User: Which surface does this minibinder cover on its target, the glyoxalase/bleomycin resistance protein/dioxygenase MCEE?

Target: MGAVDHVGIASESIESAMAFWEILGFVPLQTHVNDEQGVKIKMLESPGSPTRIELLEPLGPDTPVGRFISRRGAGIQQLAIRVENIEESIARLVESGVRMVDQRPANGTEGSRIAFVHPSSTGGVLVELVEHAD

Starting binder: PALTAADLAFLDRQIAKLRRRFPGKSERFWRELKENLEAFWRQHSAEHGHHHGPAGEELVEEFFDIPAMR

Backbone model:
Amino acid sequence: MGAVDHVGIASESIESAMAFWEILGFVPLQTHVNDEQGVKIKMLESPGSPTRIELLEPLGPDTPVGRFISRRGAGIQQLAIRVENIEESIARLVESGVRMVDQRPANGTEGSRIAFVHPSSTGGVLVELVEHAD
Amino acid sequence: PALTAADLAFLDRQIAKLRRRFPGKSERFWRELKENLEAFWRQHSAEHGHHHGPAGEELVEEFFDIPAMR
Repeated sequence: MGAVDHVGIASESIESAMAFWEILGFVPLQTHVNDEQGVKIKMLESPGSPTRIELLEPLGPDTPVGRFISRRGAGIQQLAIRVENIEESIARLVESGVRMVDQRPANGTEGSRIAFVHPSSTGGVLVELVEHAD
Repeated sequence: PALTAADLAFLDRQIAKLRRRFPGKSERFWRELKENLEAFWRQHSAEHGHHHGPAGEELVEEFFDIPAMR
């Protein structure tokens, strides 16, 4: 049984984007920088929302998030679905003919494991499966 | 179905182009990308045929961008 874990939102500036979310009661957690992928990441959470908001700022135009913004504008970039057992979830999706980007889990933040589903199988949405540690 | 020799050669050429553009990525990154891309291409080719021109190149570029979101 899956649950919505977070929504990833591409933005030209996390600082600019924060004001709206703070008005609605979201508070920032720790900021992370992923130099390999050229992205600054800030998770936001609120007691009124079991789903978190993940703000993504590109460190440059020729990065995955930078290219996303150039092609599609700022906005929702990914939807993350929390799963209990990521290997089992991947196996069931593959068995059903779903096209995966990742055939095996990769490491995520804070000990999580993740795998992306190809948008051609989801109606155009980049879906991230996430299994949290514990 | 297995990938053809032409498929493997095409994918290797695309990965080589990406490696030159992104020399800082680890060998593990490239190995995992190759495995995942081959699995995807096998499924794609079974439904849509084998495309080694501009459309196929664009598909590889889009595929490359997804893993970079980690």

Expert: It covers a largely nonpolar patch formed by target V101, F116, H118 and L126, bordered by the charged R67, R71, R99, D102 and R104. The binder's second and third helices supply most contacts. All structures and outcomes here are computed predictions, not binding measurements.

User: Binder A68, in helix 3, only grazes target Q37. What does A68I do?

Expert: Predicted binding is essentially unchanged, so alanine stays. Isoleucine reaches target F116 while binder R70 loses contact with target A106, perhaps an even trade.

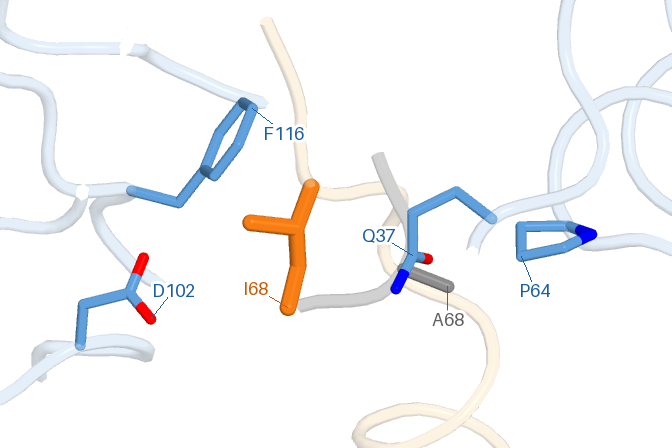
A68I with target Q37, P64, D102 and F116, showing the old side chain in gray, the new in orange and target residues in blue. In every panel, a dashed line is a polar contact in that particular model; some don't hold up in repeat predictions, and the text doesn't count them.

User: F40, in helix 2, rests against target R99 and H118. What about F40W?

Expert: It is predicted to weaken binding. The mutant cannot be placed reliably on the target, possibly because the larger ring does not fit.

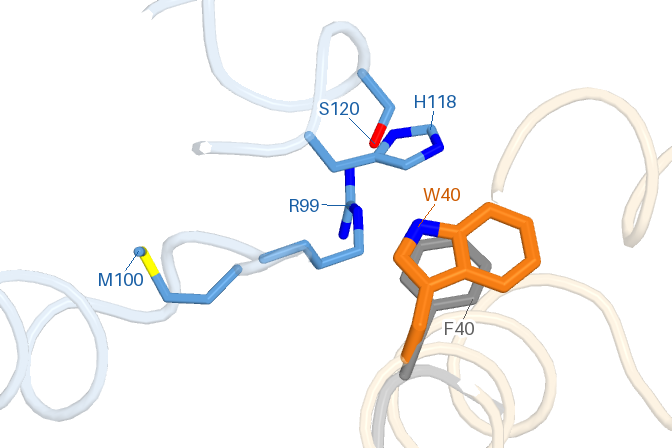
F40W overlaid on the earlier pose, with target R99 and H118.

User: And K25M? This loop lysine hydrogen-bonds to the backbone of target E36.

Expert: That substitution is computed to be unfavorable, and the binder's position becomes uncertain. Methionine lacks both the charge and the hydrogen-bond donor, though which matters is unclear.

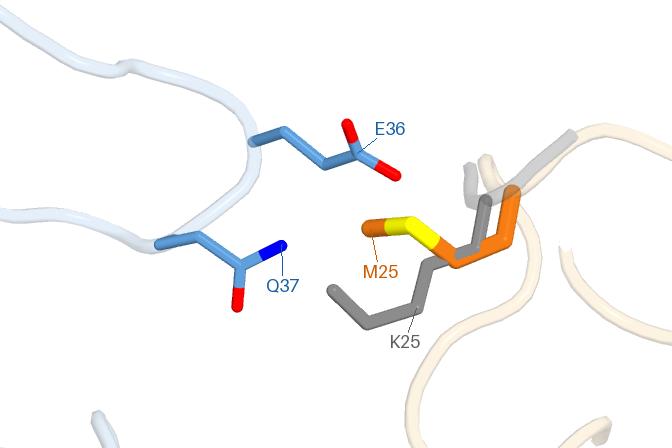
K25M overlaid on the earlier pose, with target E36 and Q37.

User: R28, in helix 2, has no lasting target contact. How does R28E fare?

Expert: The modelled interface improves, making this the best design so far. Glutamate makes no steady contact either, but binder E61 gains a salt bridge to target R67, E62 a hydrogen bond to target H118, and D65 contact with target P64. Binder K25 loses its hydrogen bond, which therefore seems dispensable. Negative charge near the helix's start may stabilize it and help indirectly.

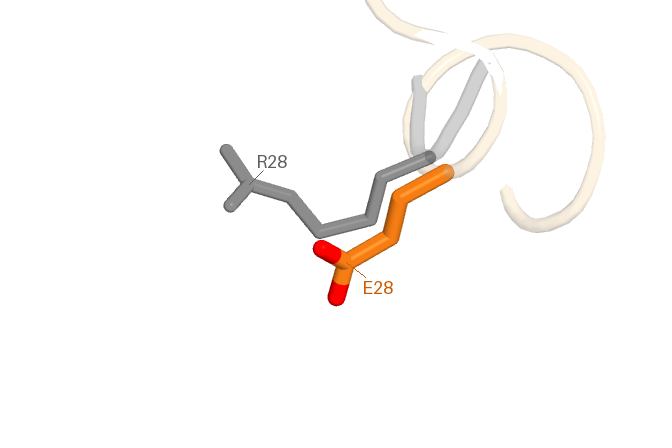
R28E, with no target residue near enough to draw.

User: With R28E in place, A68 lies against target Q37 and P64. What does A68I do now?

Expert: Here it is expected to reduce affinity, and no dependable binding arrangement emerges. Alanine may now sit too snugly to allow a branched replacement, so tolerance can depend on the rest of the design.

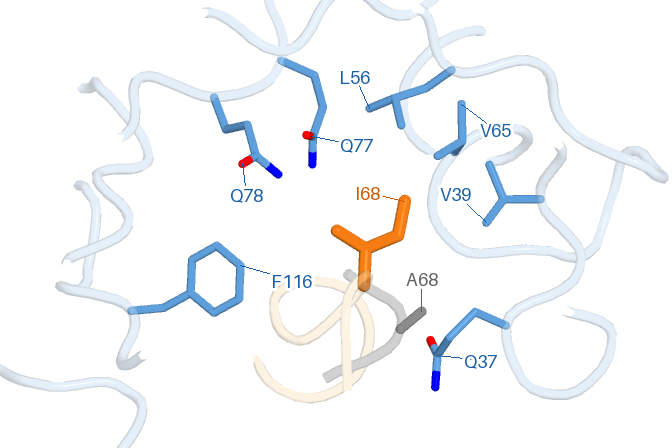
A68I with target residues including Q37, V65, Q77 and F116.

User: What about E62L, at the helix 3 glutamate that hydrogen-bonds to target H118?

Expert: Predicted binding weakens sharply. The new contacts are too uncertain to read, but this position may need a polar or acidic side chain.

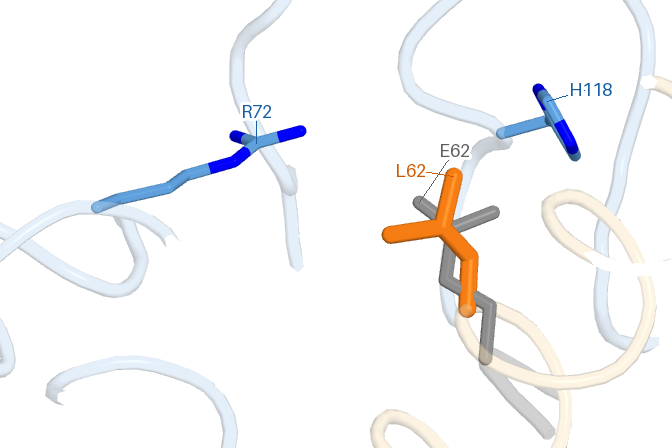
E62L with target R72 and H118.

User: G56, also in helix 3, makes no consistent contact with the target. What happens with G56E?

Expert: It is expected to enhance affinity and is carried forward with R28E. The contacts do not explain this, as E56 has no steady partner, but glutamate generally supports a helix better than glycine. Binder E62 also loses its bond to target H118, so that bond alone probably does not explain E62L.

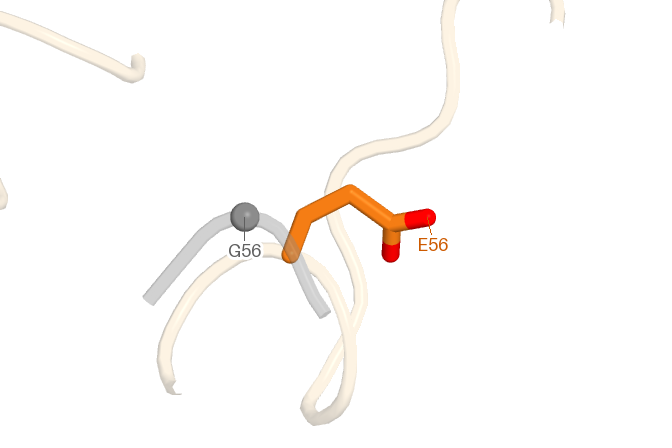
G56E, with no target residue within drawing range.

User: The terminal R70 forms a salt bridge with target D102 and touches target A106 and I114. How about R70Y?

Expert: The modelled interface deteriorates greatly. Tyrosine lies against target E54 and L56 instead, and binder M69 loses contact with target P64 and V65. The charge pair probably helps anchor the binder's tail.

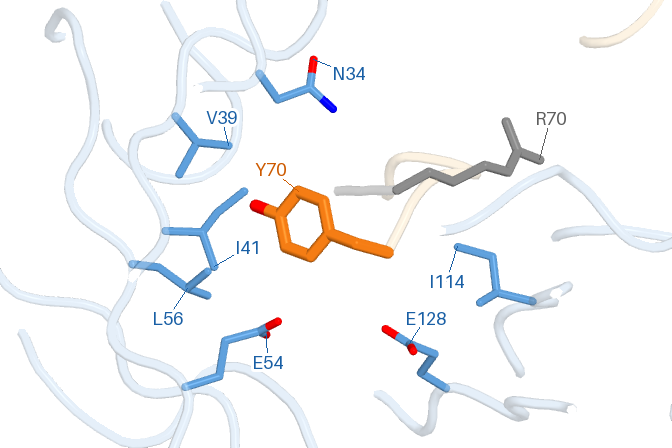
R70Y with target residues including E54, L56 and I114.

User: E47, in helix 2, pairs with target R99. What does E47Y give?

Expert: The computed effect is unfavorable. Tyrosine only brushes target G97 and R99. The backbone of binder M69 gains a hydrogen bond to target Q78, apparently too little to replace the salt bridge.

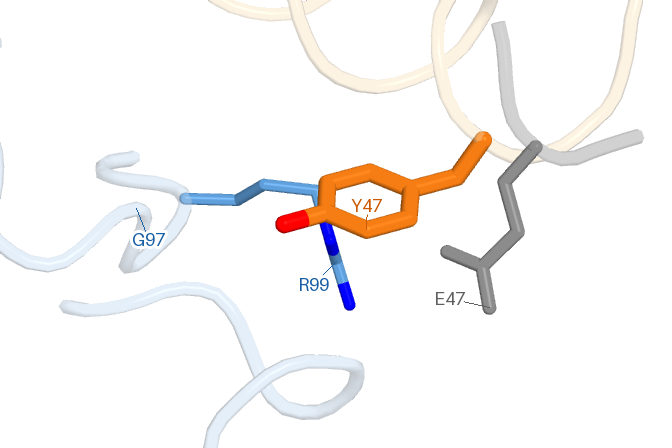
E47Y with target G97 and R99.

User: And F63N, where a helix 3 ring sits against target V101 and H118?

Expert: A large loss of affinity is expected, with no trustworthy placement of the binder. Small, polar asparagine probably cannot supply the ring's nonpolar packing.

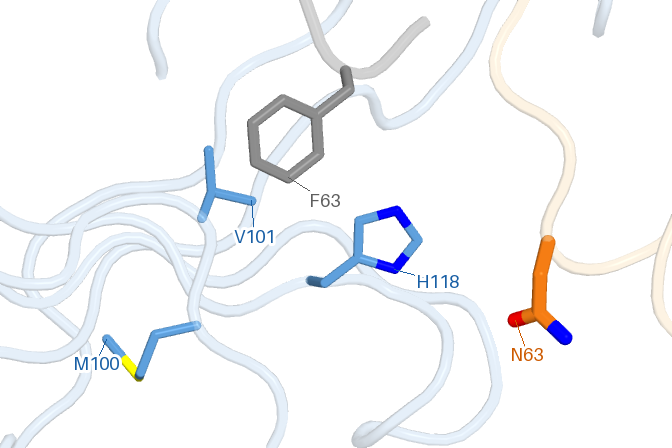
F63N overlaid on the earlier pose, with target M100, V101 and H118.

User: D65, in helix 3, touches target P64 and forms salt bridges with target R67 and R71. What follows from D65Q?

Expert: It is computed to be strongly unfavorable. Glutamine touches target R67 and hydrogen-bonds to R71, but cannot pair charges with either. Binder E61 loses its salt bridge to target R71, and binder A68 and M69 lose some packing. These arginines seem to need an acidic partner.

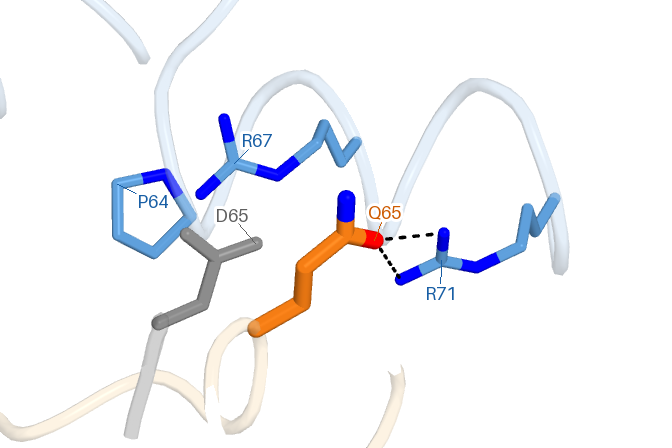
D65Q with target P64, R67 and R71.

User: P67, in the same helix, has no regular partner on the target. What does P67S do?

Expert: It is predicted to strengthen binding greatly and joins the best design so far. Serine only skims target V101, but binder I66 gains contact with target P119, and binder K25 and E62 regain their hydrogen bonds. Binder A68 and M69 lose contact with target P64 and V65, respectively. Proline disrupts helical hydrogen bonding, so removing it may let the helix settle better.

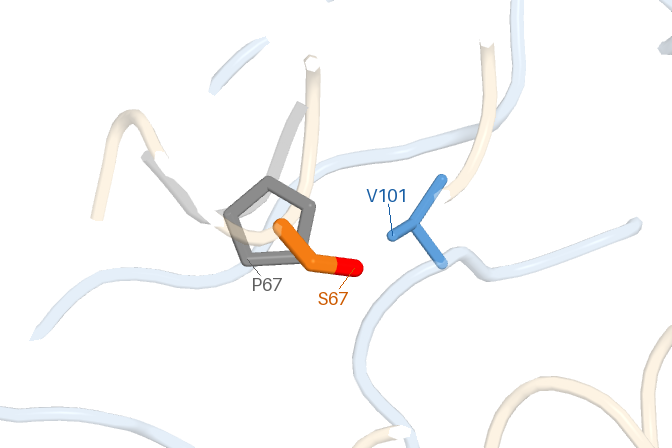
P67S with target V101.

User: E35, in helix 2, has a salt bridge to target R104. What about E35Q?

Expert: Expected affinity stays about level, and glutamate is retained. Glutamine has no persistent contact, suggesting this salt bridge contributes little.

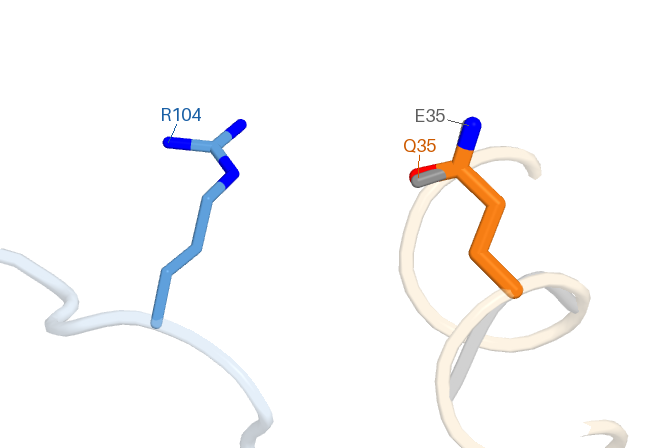
E35Q with target R104.

User: M69, ending helix 3, nestles against target P64, Q77 and F116, and its backbone hydrogen-bonds to target Q37. How does M69Y fare?

Expert: The modelled interface deteriorates. Tyrosine keeps those contacts, reaches target V65 and L126, and hydrogen-bonds to target Q77 and the P64 backbone, while binder K25 loses its bond. The contacts do not readily explain the result, though fitting a rigid ring here may cost more than it gains.

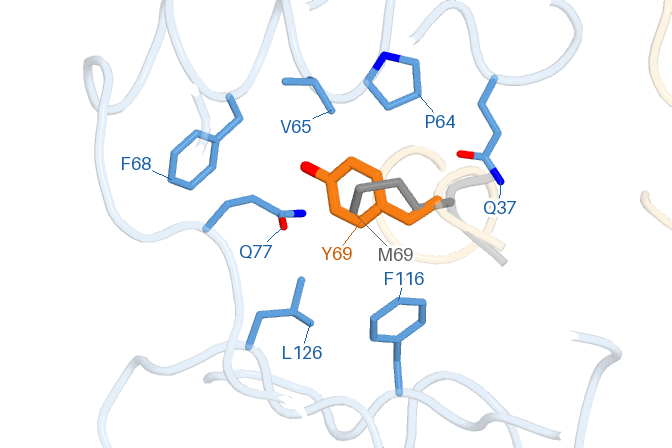
M69Y with target residues including P64, V65, Q77, F116 and L126.

User: Binder F40 still lies against target R99 and H118. What if it becomes leucine, in F40L?

Expert: Binding is predicted to weaken markedly. Leucine touches the same residues, while binder E61 loses its packing against target R67. Taken with F40W, this suggests that phenylalanine's size and flat shape both matter.

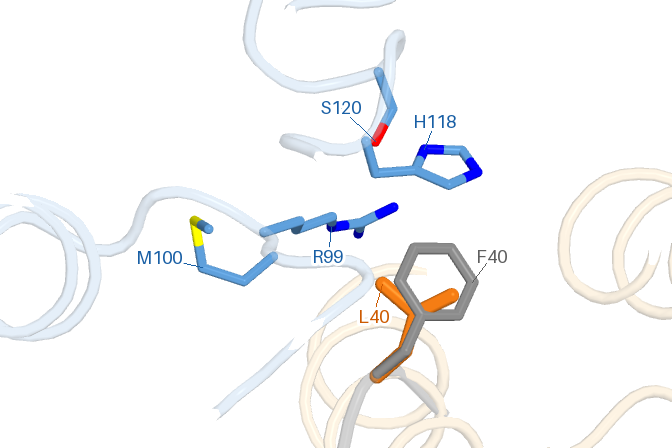
F40L with target R99, M100, H118 and S120.

User: L59, in helix 3, makes only glancing contact with target H118. And L59T?

Expert: It is expected to reduce affinity substantially. Threonine has no stable target contact. Binder E62 and F63 gain packing against target H118, but binder Q43, E61 and I66 lose theirs against target R99, R67 and P119. Leucine may brace the binder's helices, a job poorly suited to polar, beta-branched threonine.

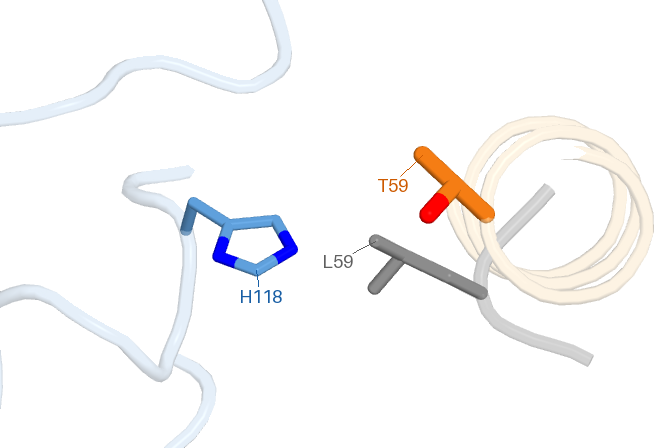
L59T with target H118.

User: Which design comes out best overall?

Expert: R28E/G56E/P67S, which is predicted to bind far better than the start and has a confidently modelled interface. None of the replaced residues has a steady target contact, so the gains are probably indirect.

Final binder: PALTAADLAFLDRQIAKLRRRFPGKSEEFWRELKENLEAFWRQHSAEHGHHHGPAEEELVEEFFDISAMR

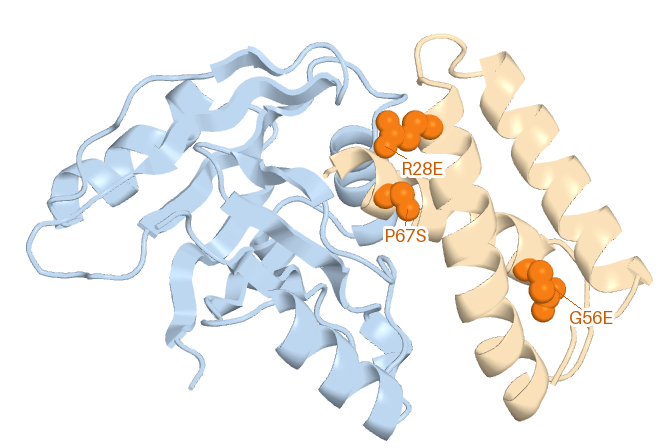
The final complex, with the target pale blue, the binder pale orange and the R28E/G56E/P67S side chains as orange spheres.

User: What does this target want from a binder?

Expert: The predictions favor a nonpolar center: binder F40 against target R99 and H118, F63 against target V101, and flexible M69 against target P64 and F116. Binder I66 also covers this patch, although no mutant tests it.

Around that center, they favor complementary charges: binder D65 for target R67 and R71, E47 for target R99, and R70 for target D102. The charge on binder E35 appears optional. In supporting positions, they favor glutamate at binder 28, 56 and 62, lysine at 25, leucine at 59 and serine at 67.

They argue against resizing binder F40, adding bulk at 68 or 69, making 59 or 63 polar, neutralizing the key charge pairs, or leaving glycine at 56 and proline at 67 in the third helix.